Mutating a minibinder against a Fis family transcriptional regulator

The target is a Fis family transcriptional regulator from Burkholderiaceae, possibly one domain of it: MRRAVLCPNIITTSCLIVSPKVRRSGRKPLTKGEFLTLPSAKVRALSVEHYMALGTVRAGHGREEQISALLRVVCLTSYMRNETGAGADLSMYRQAEAALDACVARAEQGAAGLLLNCEPCMIEQILVVHDDQLAVVPMHRYCAAWENLQQLMTGRLASPIERLSVVS

The starting design is an 86-residue minibinder: RSFRLLLMSLGSWEFEFNQTPFNDDEDEELDEIVDDFEDLLRELNRILSSPSSGDDEKEEALDDVFEDMRELMEELRDFLRRVADQ

All structures and binding outcomes here are computed predictions, not laboratory measurements.

1. Binder Glu38, in helix 3, forms a salt bridge with target Arg44 and rests against Val48. After Glu38→Arg, is the binder predicted to bind more or less avidly? Result: Far less avidly, it seems. Arg38 keeps the Val48 contact, but the salt bridge disappears and the binder shifts, losing contacts elsewhere. Placing a positive charge beside target Arg44 probably turns attraction into repulsion. The starting design remains the template, the design on which the next variant is built.

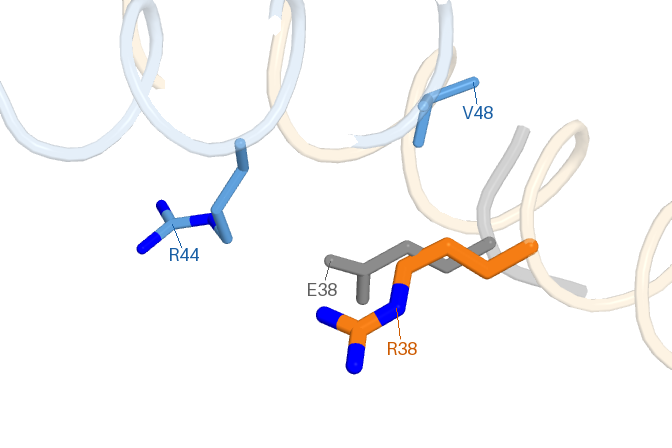
Glu38→Arg, with the old side chain in gray, the new one in orange, and target Arg44 and Val48 in blue. Throughout, dashed lines are the polar contacts of just the one model drawn; only those that persist from model to model count as bonds in the text.

2. Binder Arg1, at the N-terminus, has no consistent contact with the target. Compared with the template, does the Arg1→Ala variant have improved predicted binding? Result: No, computed binding is on a par. Ala1 finds no partner either, suggesting that this side chain contributes little. The pose shifts, and binder Glu14 loses its hydrogen bond to target His50 at no evident cost.

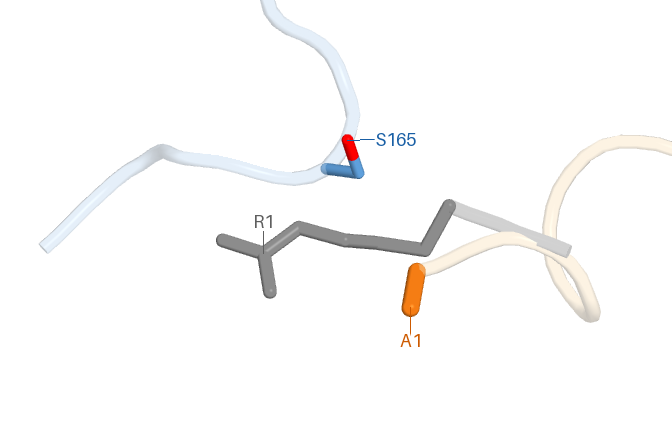
Arg1→Ala, shown with target Ser165.

3. Binder Leu10, in a loop, lies against target Glu64 and makes a backbone hydrogen bond to Arg72. Is Leu10→Phe expected to make the binder stick better? Result: No, predicted binding stays roughly where it was. Phe10 only grazes target Ser68 and Arg72. As the binder shifts, its Arg4 loses salt bridges to target Glu97 and Asp101, while its Phe3 and Leu6 gain contacts that may compensate.

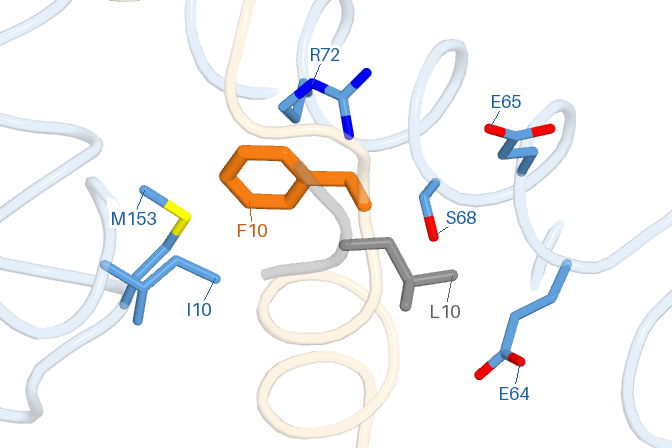
Leu10→Phe, with target residues including Glu64, Ser68 and Arg72.

4. Binder Leu44, in helix 3, sits against target Gly55. After Leu44→Asn, does the modelled binder bind more or less avidly? Result: Far less avidly, the prediction suggests. The variant cannot be placed reliably on the target, so its contacts are unknown. Glycine leaves room for a neighbouring nonpolar side chain, and a shorter, polar asparagine probably fills that space poorly.

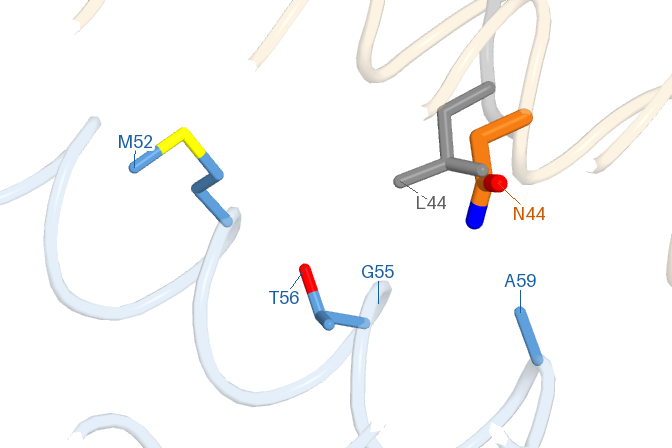
Leu44→Asn, shown with target Met52, Gly55, Thr56 and Ala59.

5. Binder Phe66, in helix 4, contacts target Thr56, Ala59 and His61. Does the Phe66→Thr variant improve on the template's predicted binding? Result: No, computed binding declines sharply. Thr66 reaches only His61, and the binder adopts a different pose. The small side chain likely cannot span the patch that the aromatic ring covers.

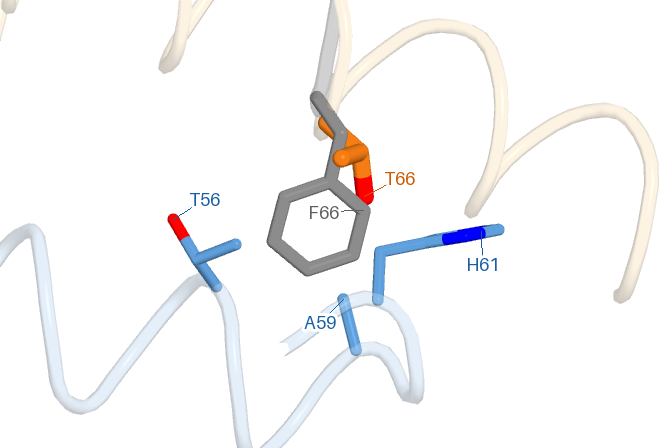
Phe66→Thr, with the old binder laid onto the new pose, and target Thr56, Ala59 and His61.

6. Binder Ser12, in the loop before helix 2, touches target Arg72. Is Ser12→Ile predicted to make the binder stick better? Result: No, it makes modelled binding much worse. Ile12 meets target Pro20 instead, and the binder shifts, breaking the salt bridges of its Arg4. Variant 3 loses those bridges without penalty, so the likelier cause is a branched, hydrophobic side chain fitting badly beside target Arg72.

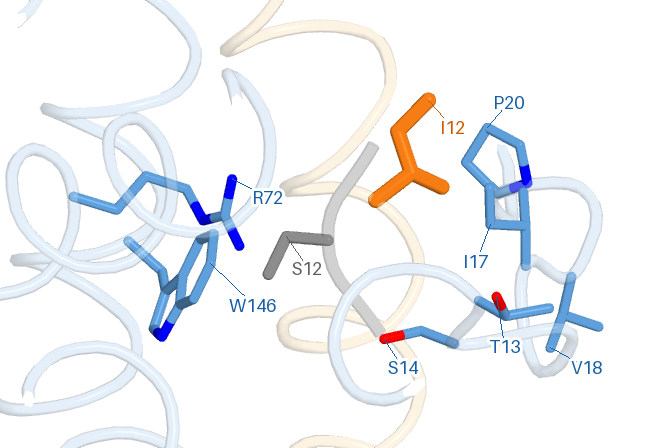
Ser12→Ile, with target residues including Pro20, Arg72 and Trp146.

7. Binder Asp27, in helix 3, touches target Ala41. After Asp27→Tyr, is the binder expected to bind more or less avidly? Result: More avidly, by the prediction. Tyr27 keeps Ala41 and also reaches target Pro39 and Lys42. Its broad ring probably suits the nonpolar surfaces of proline, alanine and the lysine stem better than a short carboxylate does. The pose shifts, with some packing lost and some gained elsewhere. This variant becomes the template.

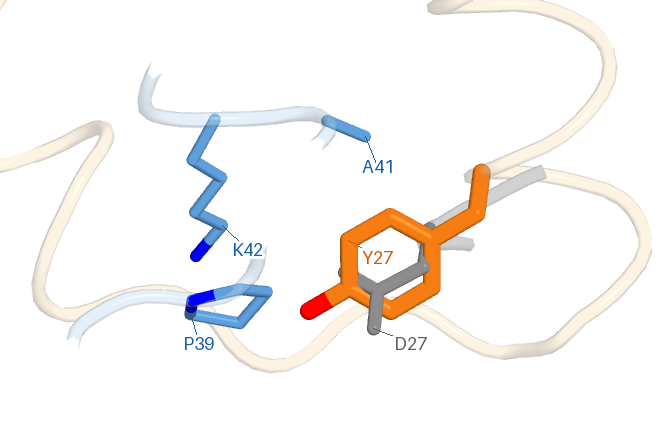
Asp27→Tyr, shown with target Pro39, Ala41 and Lys42.

8. Binder Ser12 still rests against target Arg72. Compared with the new template, does the Ser12→Asn variant have improved predicted binding? Result: No, modelled binding is comparable, and serine stays. Asn12 holds on to Arg72 and adds target Trp146. Taken with the isoleucine variant, this suggests that the loop accepts small polar residues, although the extra contact brings no clear benefit.

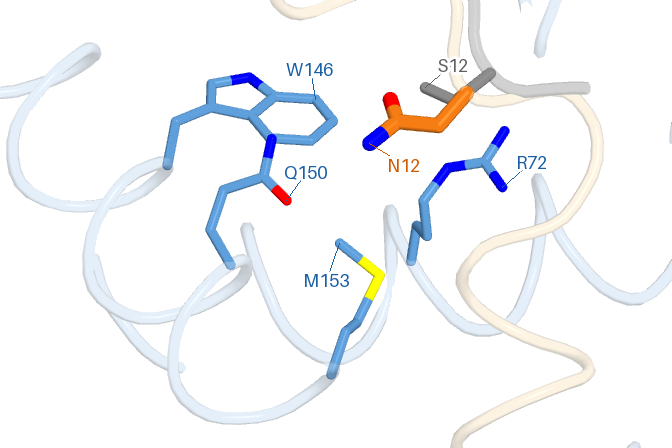
Ser12→Asn, shown with target Arg72, Trp146, Gln150 and Met153.

9. In the template, binder Phe3 of helix 1 lies against target Val104 and Glu108. Does Phe3→Met make the modelled binder stick better? Result: No, predicted binding hardly moves. Met3 makes no lasting contact with the target, so the ring's packing appears to be dispensable.

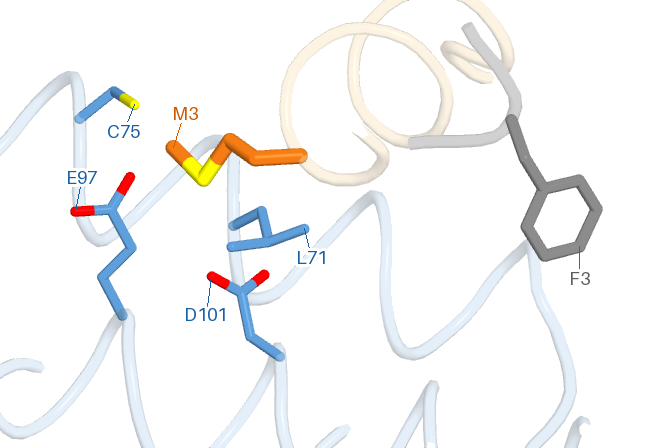
Phe3→Met, with the old binder laid onto the new pose, and target Leu71, Cys75, Glu97 and Asp101.

10. Binder Leu80, in helix 4, has no regular partner on the target. After Leu80→Ile, is predicted binding more or less avid? Result: Apparently neither; computed binding looks unchanged. Ile80 also stays off the target, and such a conservative swap probably preserves the fold. Among the changes elsewhere, binder Leu5 regains target Leu152, while binder Asn18 loses its hydrogen bond to target Tyr142.

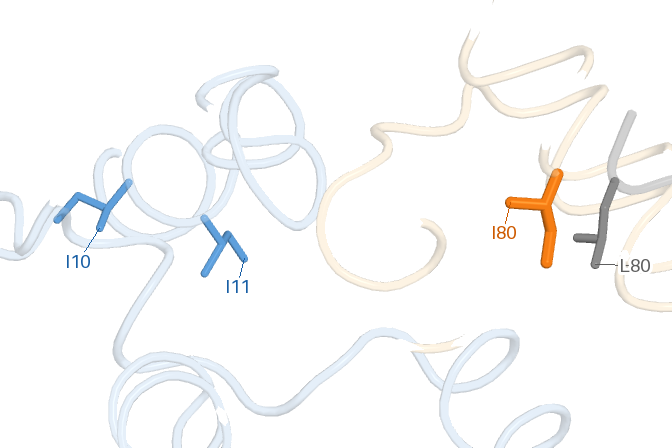
Leu80→Ile, shown with target Ile10 and Ile11.

11. Binder Asp31, in helix 3, forms a salt bridge with target Arg44. Is the Asp31→Glu variant predicted to bind better than the template? Result: No, expected binding is on a par. The longer Glu31 gives up the bridge and touches target Ala41 as the pose shifts. The loss may be tolerated because binder Asp35 and Glu38 still supply negative charge near target Arg44.

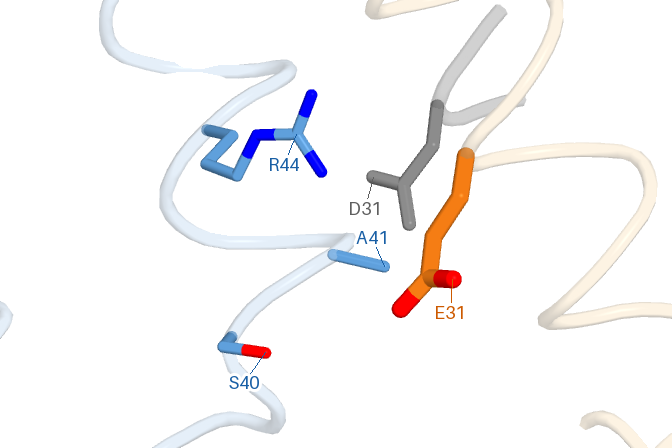
Asp31→Glu, shown with target Ser40, Ala41 and Arg44.

12. Binder Phe66 covers target Thr56, Ala59 and His61 in the template. Is Phe66→Tyr expected to make the binder stick better? Result: No, it makes predicted binding worse. Tyr66 keeps Thr56 and His61 but loses Ala59, and the binder shifts. The added hydroxyl may keep the ring from seating fully. Since threonine also loses Ala59, the site seems to prefer a side chain that is both large and nonpolar.

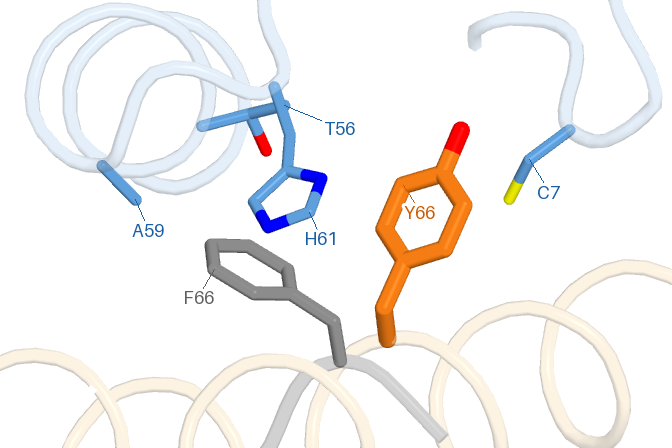
Phe66→Tyr, with target residues including Thr56, Ala59 and His61.

13. In the template, binder Arg1 just brushes target Ser168. After Arg1→Thr, does the modelled binder bind more or less avidly? Result: Neither, it seems; predicted binding is about the same. Thr1 has no stable target contact. As with alanine, the likely explanation is that the chain's first residue matters little to the interface.

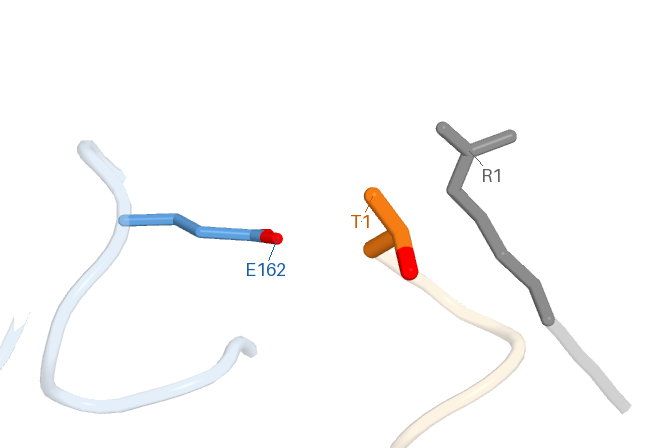
Arg1→Thr, with the old binder laid onto the new pose, and target Glu162.

14. Binder Gln19, at the end of helix 2, makes only glancing contact with target Cys143. Compared with the template, does the Gln19→Asp variant have improved predicted binding? Result: No, computed binding declines steeply. Asp19 has no consistent target partner, and the binder sits in a different pose. So faint a lost contact does not explain the drop. One possibility is that aspartate, charged and a poor helix former, disturbs the end of helix 2.

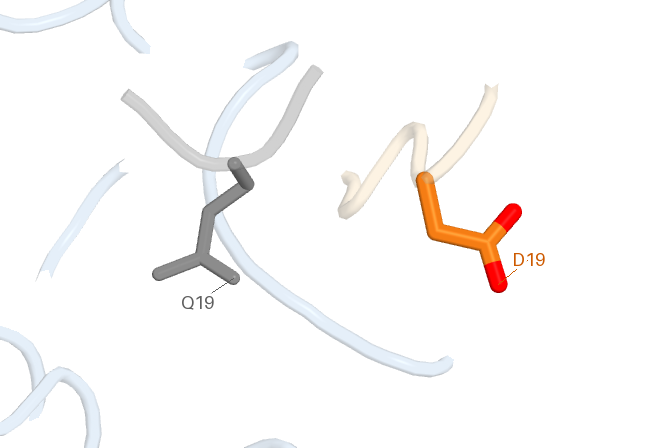
Gln19→Asp, with the old binder laid onto the new pose and no target residue close enough to draw.

15. Binder Met69, in helix 4, rests on target Met52. Is Met69→Tyr predicted to make the binder stick better? Result: Yes, it improves modelled binding. Tyr69 keeps the same partner, while binder Leu44 gains contact with target Met52 and binder Glu38 with target Val48. Those gains also occur in variant 12, so they are unlikely to be the whole explanation. Aromatic rings pair well with methionine sulfur, and tyrosine may cover Met52 more fully. This variant becomes the template.

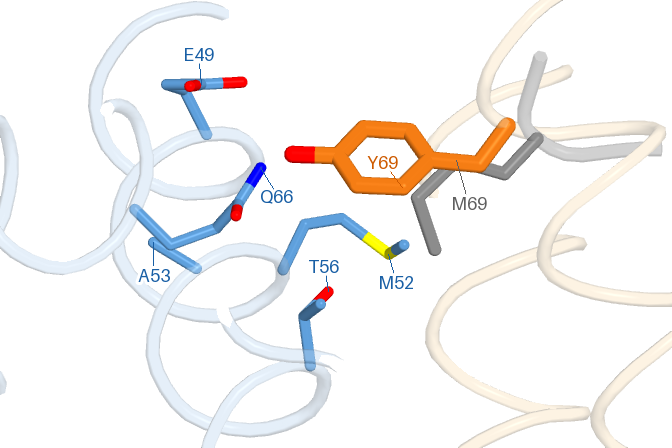
Met69→Tyr, with target residues including Glu49, Met52 and Thr56.

16. Binder Leu10 now touches target Glu64 and makes backbone hydrogen bonds to Ser68 and Arg72. After Leu10→Tyr, is the binder expected to bind more or less avidly? Result: Apparently neither; predicted binding looks unchanged, and leucine stays. Tyr10 keeps no persistent target contact, while binder Arg1 picks up target Glu162. As with phenylalanine, the rest of the interface seems able to absorb the loss.

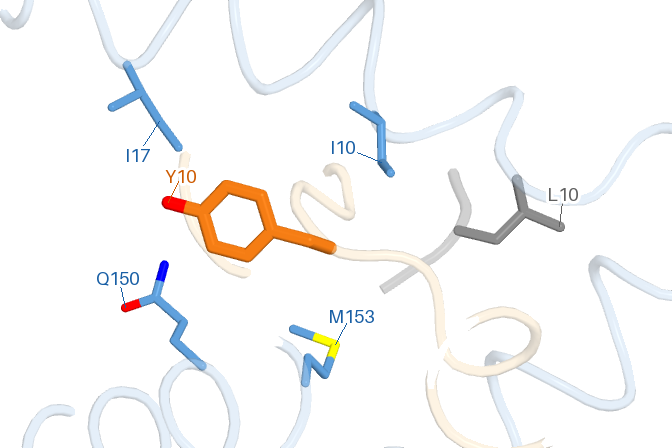
Leu10→Tyr, with the old binder laid onto the new pose, and target Ile10, Ile17, Gln150 and Met153.

The best design overall is variant 15, which carries Asp27→Tyr and Met69→Tyr. It is predicted to bind better than the starting design, and its interface is modelled with confidence.

Final sequence: RSFRLLLMSLGSWEFEFNQTPFNDDEYEELDEIVDDFEDLLRELNRILSSPSSGDDEKEEALDDVFEDYRELMEELRDFLRRVADQ

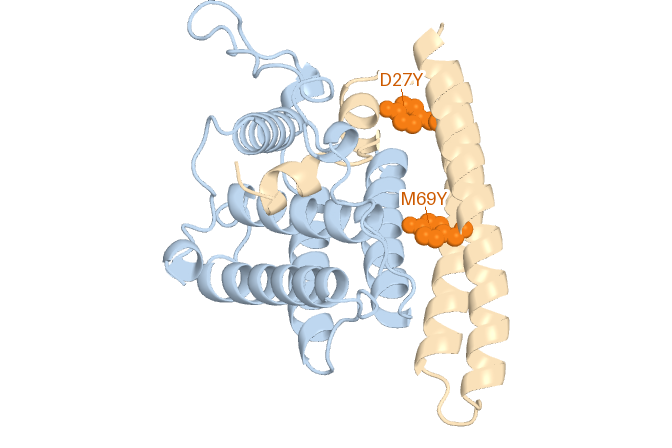
The final complex, with the target in pale blue, the binder in pale orange, and binder Tyr27 and Tyr69 as orange spheres.

What does this target want from a binder? The predictions favor large, mostly nonpolar side chains over the target stretch from Met52 to His61: leucine at binder position 44, phenylalanine at 66 and tyrosine at 69. They also favor tyrosine at binder position 27, against target Pro39, Ala41 and Lys42, and an acidic residue at 38, facing target Arg44. Binder position 12 suits a small polar residue beside target Arg72, and glutamine is preferred to aspartate at 19.

The final model also places binder Leu7 and Met8 against target Leu71, binder Phe15 against target Trp146, and binder Phe17 against target Lys42, Ala45 and Leu46, with a salt bridge from binder Glu14 to target Arg72. No variant tests these binder positions, so their importance is inferred from contacts alone.

The predictions argue against reversing the charge at binder position 38, putting small polar residues at 44 or 66, adding a hydroxyl to the ring at 66, and introducing isoleucine at 12 or aspartate at 19. The mutations tried at binder positions 1, 3, 10, 31 and 80 leave predicted binding about the same, even where they remove a contact.